# Shaping a minibinder's interface with a MarR-type protein

The target is a MarR-type helix-turn-helix protein from Enterococcaceae, and the sequence used here may represent one domain of it. Its binding site combines hydrophobic helix surfaces, loops with exposed backbone groups, and many lysines and arginines.

Target sequence: MTFAEEAERELMQLLVQNRHGAFSKIEKSSKGANIVIKVLDRLGEPTNPKQLAETLNLSTARIAAVLGNLEKRGLISRTMDPDDRRRINVSLTDSGRKAAKAEKQEMRNKIIRVFELMGEDDTKKYLELTVKFVDYSKKLSMEGESDQ

The starting design was a three-helix minibinder of 72 residues: SESEAVKEAKEILEQAIDTEGDNPVLGFQLATLAIIFVNTQIAKSDSPEEKKQLEKVLKLVVYFKDVLVGSQ

This is the structural model for those sequences.
Amino acid sequence: MTFAEEAERELMQLLVQNRHGAFSKIEKSSKGANIVIKVLDRLGEPTNPKQLAETLNLSTARIAAVLGNLEKRGLISRTMDPDDRRRINVSLTDSGRKAAKAEKQEMRNKIIRVFELMGEDDTKKYLELTVKFVDYSKKLSMEGESDQ
Amino acid sequence: SESEAVKEAKEILEQAIDTEGDNPVLGFQLATLAIIFVNTQIAKSDSPEEKKQLEKVLKLVVYFKDVLVGSQ
């Protein structure tokens, strides 16, 4: 077994440890709400539930539940498409845009706190190795596209 | 039908989405690990169809990570 095969095995073990976290009991309609408002904020224009499900690789039933949750909270609106009455347009409200921006800032603040806990030297090492790893990951992805 | 590698890649993405709501730092880490996992599986695969499915999942995971960090 090569060092790379062993490293892949260790990586998989890390993923398993994180899969069994405390969050397995959280309501599915609440899970994904934050990412959905961030996606809507990034798009900057109305979308539809099918597009959201495809973008996030979630079932249409789960997206419908998340959108229902967000609508009850006043963070999105659902309107009939003026060009096709069978289609539903989903967009952020003003409160939804504010919530999306607040979520992004909260994530940035938590990442900063993680780096403060790691300390300067370990943070620098982590970033250097992460950049290197990402660069090789991009090379592998680009090779797959070239084969097409 | 989907391979086990493709199924596992999709499950890691869903777990990252589930985790992000309560622990966005951990959700971001799971997305980063998912990219590593999927690229490793693409490199190991000798099936063009499996590679194509894995590359599709890779694009979804990269998009999810970009949304988390507010990448423009």

Binder helix 1 presented acidic side chains to target K28, K38 and R62. Helix 2 lay against target L11, L15 and M107, while helix 3 covered target I35, V39 and T55. Each mutant was built on the best design so far and compared with it, and its changes were kept only if it scored above that design. All structures and binding effects here are computed estimates that only experiments could confirm.

## The end of helix 1 and the neighbouring surfaces

I12Y+G21E was predicted to improve binding. Binder I12 had made no lasting contact, whereas Y12 rested against target M12. G21 had only grazed target N34, but E21 lay against K31 and N34 and hydrogen-bonded to the backbone of G32, A33 and N34. A carboxylate suits the free backbone NH groups where a helix begins, as the target's does here. Either change could have supplied the gain, and both were carried forward.

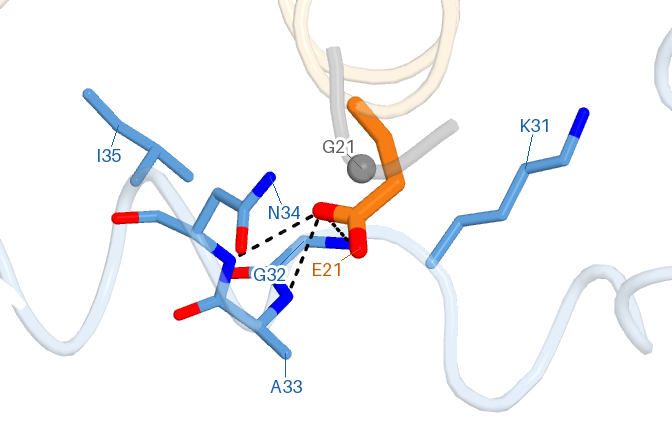
G21E is shown beside target K31 to I35, with the old side chain gray, the new one orange and target residues blue. Here and below, any dashes link polar atoms that lie close in one sampled model; only those that persist from model to model count as bonds in the text.

E21P made the design far less likely to bind, by the model. No reliable bound arrangement emerged, so there were no new contacts to inspect. Proline cannot reproduce the glutamate's hydrogen bonds to the target backbone, and it may also have distorted the end of helix 1.

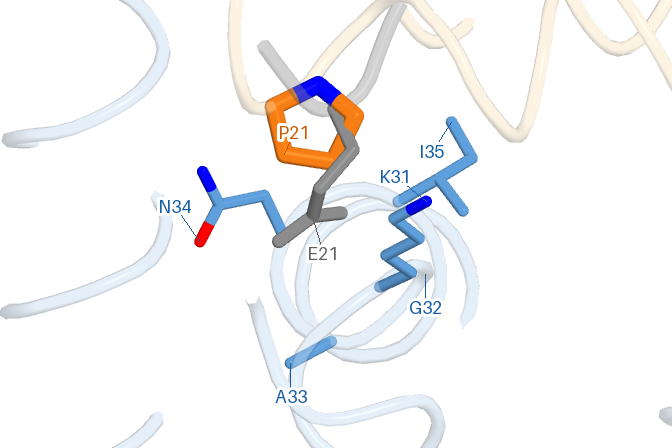
E21P is shown with target K31, G32, A33, N34 and I35.

E4Q+N39K scored about level with the best design so far and was not kept. Binder position 4 stayed out of the interface, and position 39 only brushed target S141 as either residue, which probably explains the indifference.

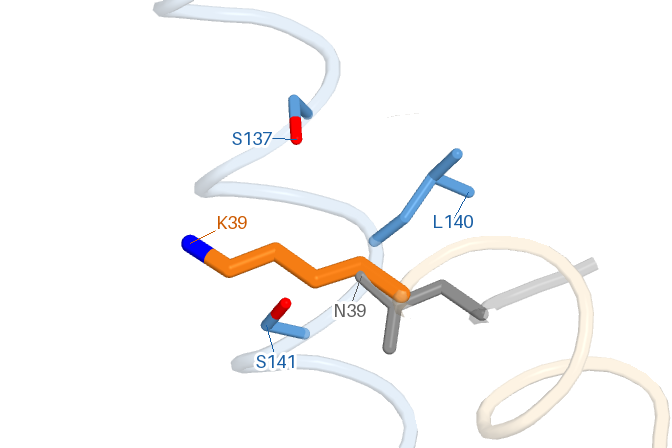
N39K is shown near target S137, L140 and S141.

With D22A+L30A, the modelled interface deteriorated. Binder D22 had touched target F23 and formed a salt bridge with K31, while A22 simply rested on I26. On helix 2, A30 lost the leucine's faint contact with target L15. The missing salt bridge is a plausible cause, though the two changes were not separated.

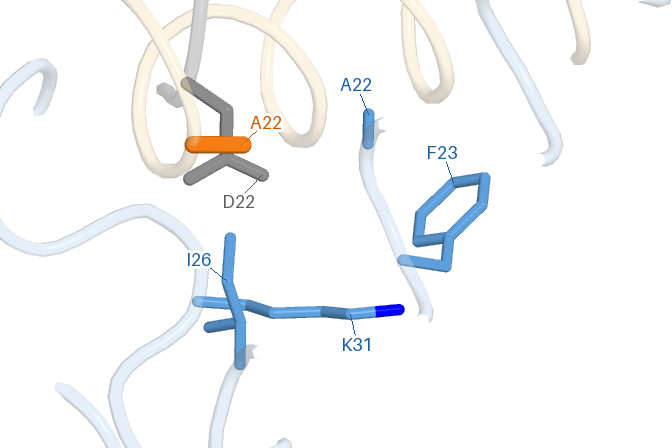
D22A is shown among target A22, F23, I26 and K31.

L30R+E55D left predicted binding essentially unchanged and was set aside. Binder R30 replaced a light touch on target L15 with a hydrogen bond to its backbone, and Y12 shifted from target M12 to L15. Binder position 55 had no regular partner before or after. A new hydrogen bond need not pay off, since polar groups must give up water to form it.

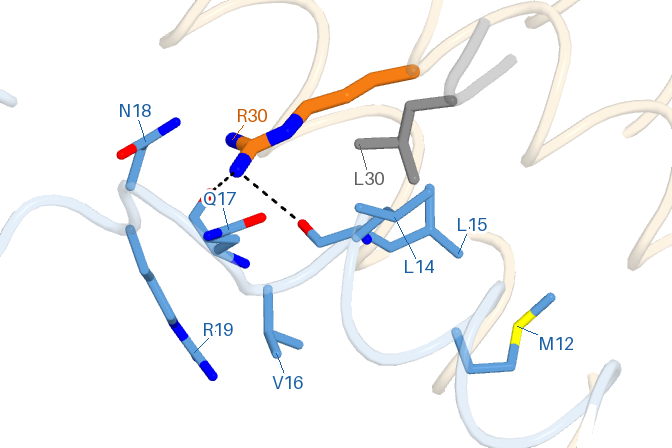
L30R is shown with target L15 and its neighbours, including L14 and N18.

E14Q+E20L scored far below the best design so far, and the model could not place the binder with confidence. Binder E14 had formed a salt bridge with target R62, and binder E20 another with target K38. Losing both charges probably outweighed any relief of the repulsion between E20 and target E103.

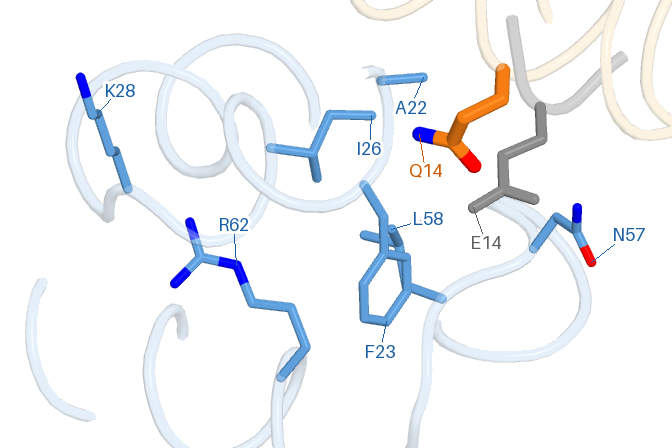
E14Q is shown with nearby target residues, including K28, L58 and R62.

## Helices 2 and 3 at the target's polar patches

L26E+L60E was predicted to impair binding. On helix 2, L26 had leaned on target L15, while E26 barely reached N18. On helix 3, position 60 moved its contact from target T55 to N57. Neither glutamate found a salt bridge, so the design may have exchanged useful hydrophobic contact for uncompensated charge.

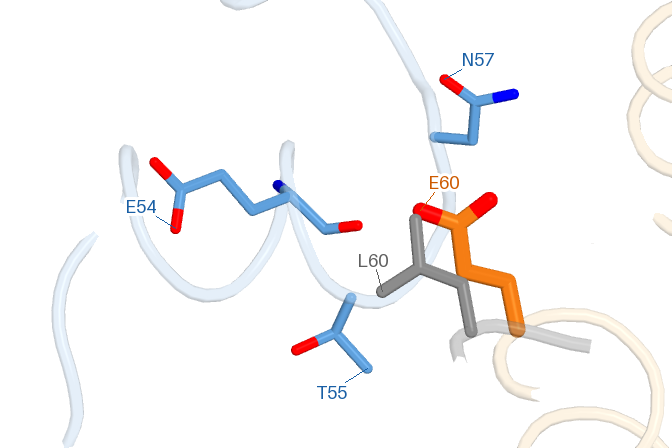
L60E is shown beside target E54, T55 and N57.

With L60Q, the modelled interface improved. Where leucine had rested on target T55, glutamine lay against N57 and hydrogen-bonded to the backbone of E54. Binder K56 also gained a salt bridge with target E54. Glutamine can donate a hydrogen bond to a backbone carbonyl, which leucine and charged glutamate cannot, and this probably suited the site. Q60 was carried forward.

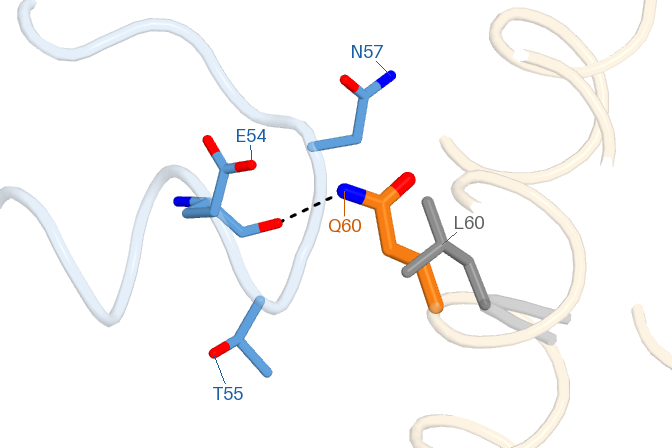
L60Q is shown with target E54, T55 and N57.

L26H+Q60Y was predicted to impair binding severely. Binder H26 gained a hydrogen bond to target N18, but Y60, lying across target T55 and N57, lost the bond to the E54 backbone. Binder I17 and Q29 also lost their contacts with target L56 and Y126, respectively, suggesting that one or both rings disturbed the wider fit.

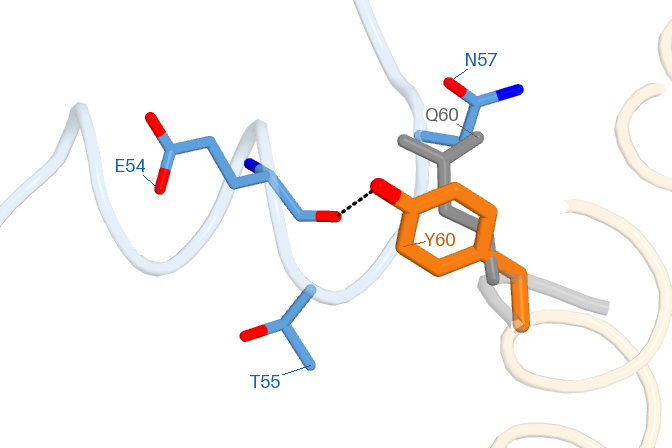
Q60Y is shown against target E54, T55 and N57.

## The central helix faces and the binder's tail

Q15N made no appreciable difference to predicted binding and was not retained. Both amides lay against target R19, so a shorter side chain apparently did the same job on helix 1.

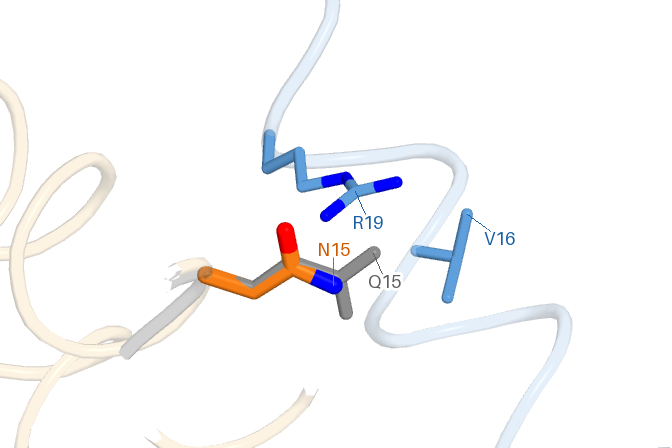
Q15N is shown near target V16 and R19.

A34I+Q72N scored above the best design so far. On helix 2, I34 just reached target L15, where alanine had made no consistent contact. In the tail, N72 gave up a glancing contact with target R42. Farther away, binder E14 gained contact with target L58, and binder D18 a salt bridge with target K28. The small local differences do not clearly explain the gain. Both changes were kept.

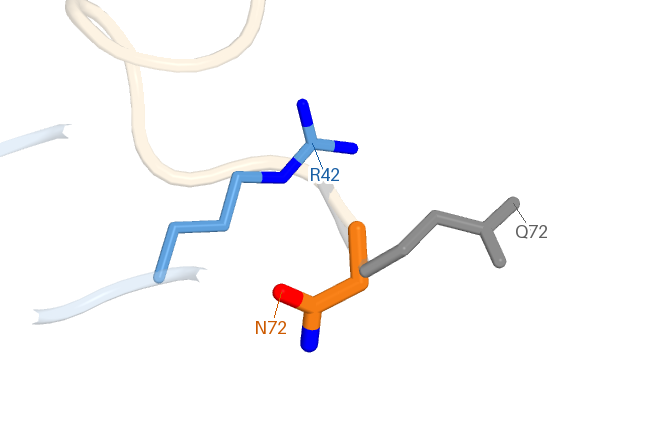
Q72N is shown with target R42.

K10R+D18Q caused the modelled interface to deteriorate sharply. Binder R10 kept the lysine's contact with target N57 and added a hydrogen bond. However, D18 had formed salt bridges with target K28 and R62, whereas Q18 only skimmed K28 and K31. Removing an acid from this basic cluster is the likelier cause, although it was not tested alone.

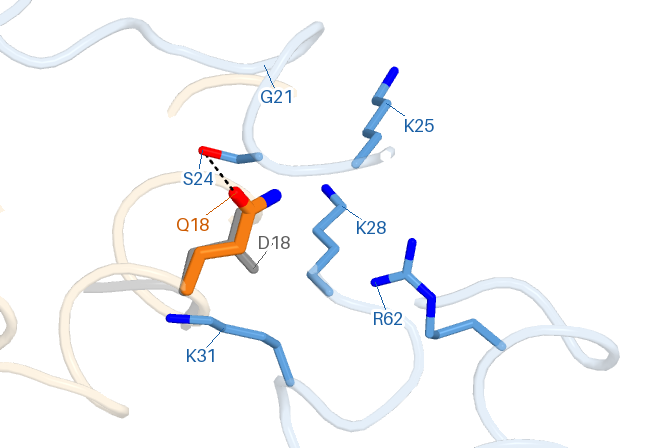
D18Q is shown among target residues including K28, K31 and R62.

The V67D mutant was much less likely to bind, by the model. On helix 3, valine had nestled against target I35, K38 and V39. Aspartate lost I35 and formed a salt bridge with target R42, while the backbone of binder S71 lost its hydrogen bond to that arginine. The new ion pair apparently could not repay the cost of placing a charge on a hydrophobic patch.

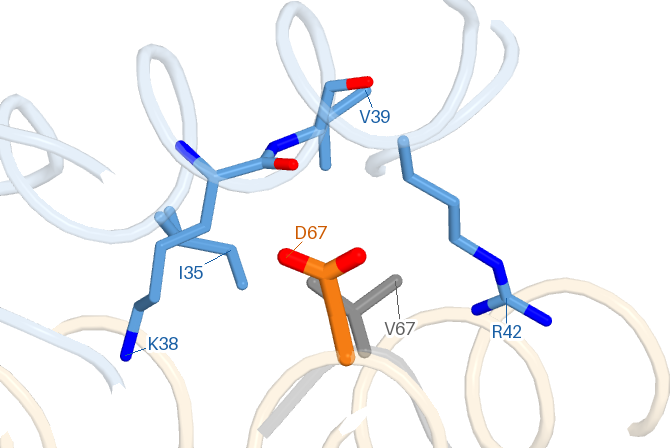
V67D is shown against target I35, K38, V39 and R42.

## Helix 1 along the target's loops, and its flanking contacts

L13F+Q15D made the design more likely to bind, by the model. Binder F13 settled against target L56 and N57, which leucine had hardly reached. D15 stayed on target R19, added contact with H20, and hydrogen-bonded to the backbone of H20 and G21, while its own backbone bonded to target N18. Nearby, binder T19 also bonded to N18, and binder D22 exchanged its salt bridge with target K31 for a bond to the K25 backbone. Fuller packing, the polar network or both may have helped, and the pair was carried forward.

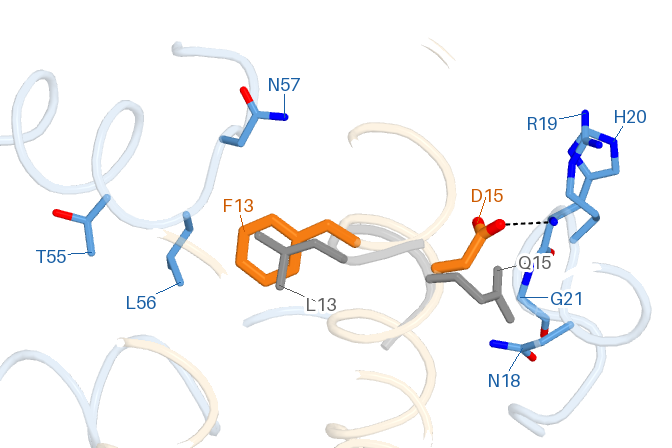
Q15D and L13F are shown with target N18 to G21 and T55 to N57.

I34T+V62I scored below the best design so far. Binder I34 had by now been sitting against target L15, and the smaller, more polar threonine barely met it. Binder position 62 remained outside the interface. D15 gained a salt bridge with target R19 but lost its hold on H20, and binder T19 lost its bond to target N18. Looser packing at position 34 may be responsible, though V62I could have affected the binder's own fold.

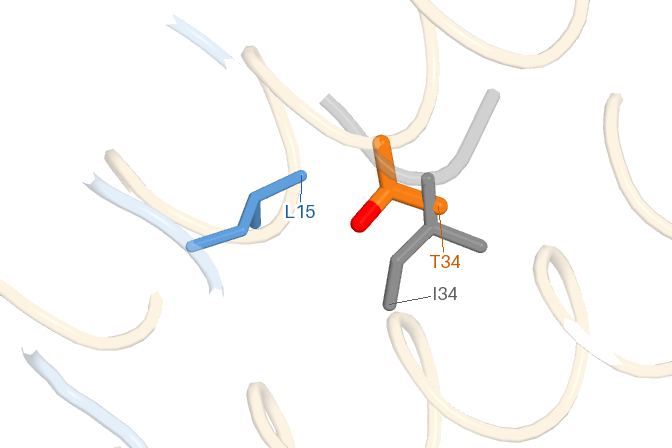
I34T is shown beside target L15.

For Y12A+D22H, the modelled interface deteriorated greatly. Binder Y12 had covered target L15, whereas A12 only brushed R19. D22 had hydrogen-bonded to target S24 and the K25 backbone and touched I26, but H22 made only marginal contact with target K31 and K110. Each change removed a different kind of support, so either could account for much of the loss.

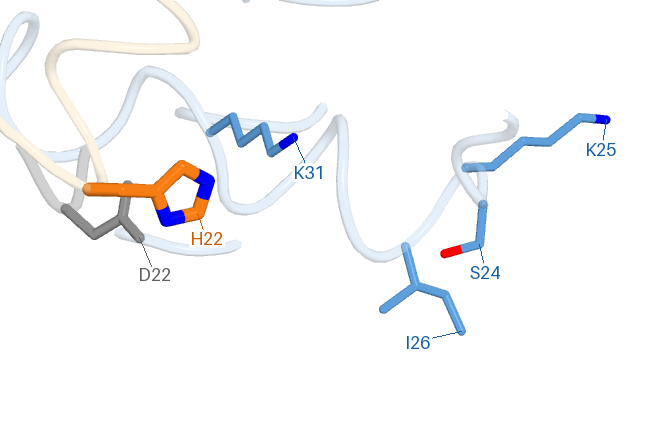
D22H is shown with target S24, K25, I26 and K31.

E21S+Q60E was predicted to impair binding. Serine kept the hydrogen bond to the backbone of target G32 but lost those to the backbone of A33 and N34, probably for lack of reach. E60 no longer bonded to the backbone of target E54, and binder K56 lost its salt bridge with that residue. Both losses fit the earlier results at these positions, though their shares are unknown.

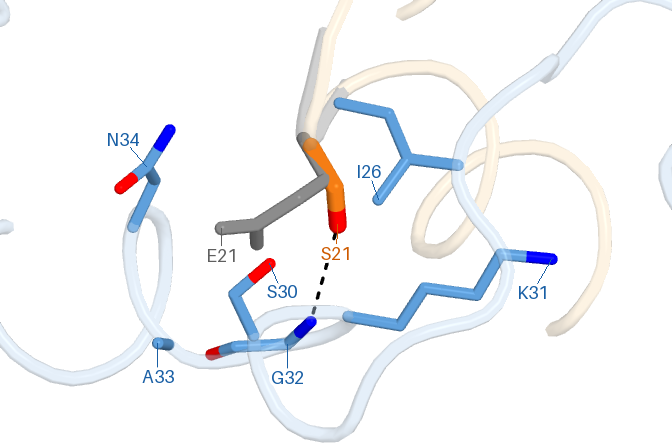
E21S is shown beside target I26 and S30 to N34.

With E14T+Q29H, the design was less likely to bind, by the model. Binder E14 had lain on target L58 and paired with R62, while T14 scarcely touched either. On helix 2, H29 turned a faint contact with target Y126 into packing and a hydrogen bond. As with the mutant containing E14Q, the result is consistent with a need for negative charge near R62.

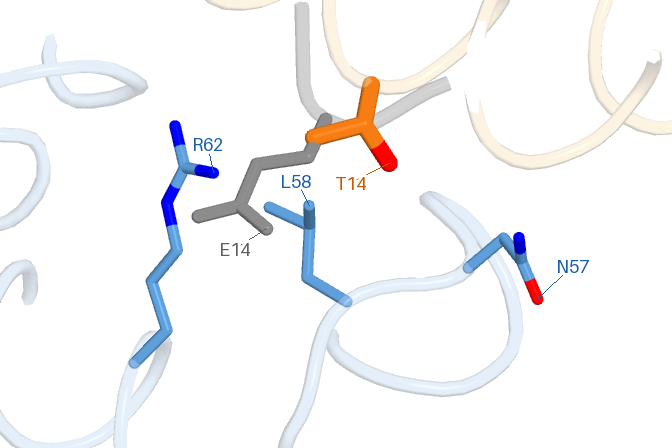
E14T is shown near target N57, L58 and R62.

F13Y+G70Q scored far below the best design so far. Binder Y13 kept the ring's contacts with target L56 and N57 and added a hydrogen bond to the L56 backbone. In the tail, Q70 kept the glycine's backbone bond to target K104 and added a bond to R42. These local gains do not explain the outcome. Elsewhere, binder I17 lost target L56 and binder D15 lost target H20, so the hydroxyl may have shifted helix 1, or replacing glycine may have strained the tail.

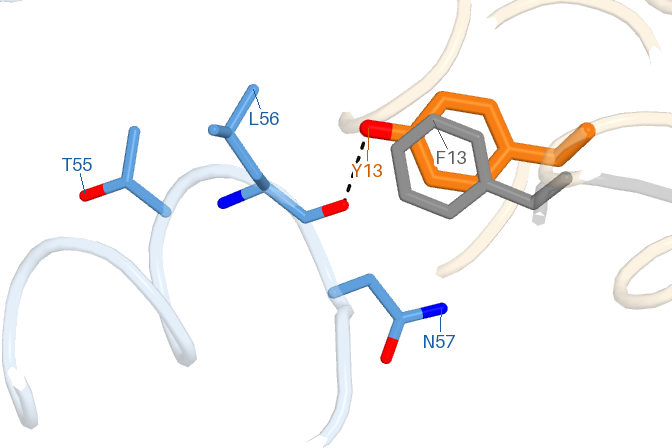
F13Y is shown against target T55, L56 and N57.

## The whole interface

The best design overall carried I12Y+L13F+Q15D+G21E+A34I+L60Q+Q72N. It scored far above the starting design, and its interface was predicted with confidence.

Final sequence: SESEAVKEAKEYFEDAIDTEEDNPVLGFQLATLIIIFVNTQIAKSDSPEEKKQLEKVLKQVVYFKDVLVGSN

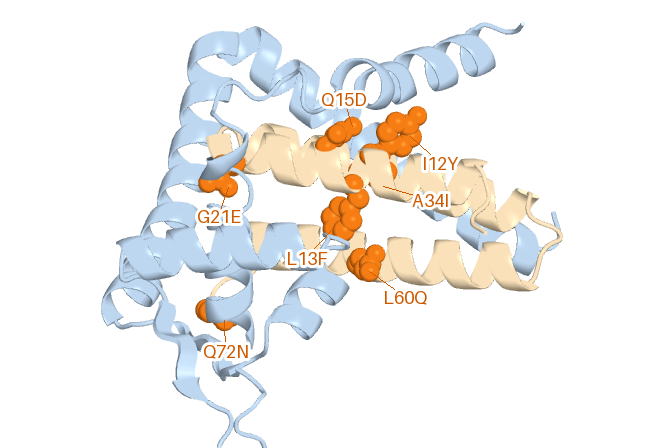
The final complex is shown with the target pale blue, the binder pale orange and the side chains that differ from the start as orange spheres.

The predictions favor a binder whose first helix carries acids for two purposes. E14, D18 and E20 formed salt bridges with target R62 or K38, while D15, E21 and D22 hydrogen-bonded to the target's backbone in and beside its loops. On helix 3, the preferred residue at position 60 was glutamine, a neutral hydrogen-bond donor facing the backbone of target E54.

Around these polar contacts, the predictions favor hydrophobic side chains: V67 against target I35 and V39, F13 and I17 against target L56, and Y12 and I34 against target L15. Single changes support the preferences at binder positions 21, 60 and 67, while the others rest on paired changes or modelled contacts.

The predictions argue against proline at binder position 21 and aspartate at 67, and less directly against removing helix 1's interface acids or putting polar residues at 26 and 34. They also caution against valuing a new hydrogen bond or salt bridge in isolation, since several mutants gained one, lost established contacts and scored lower.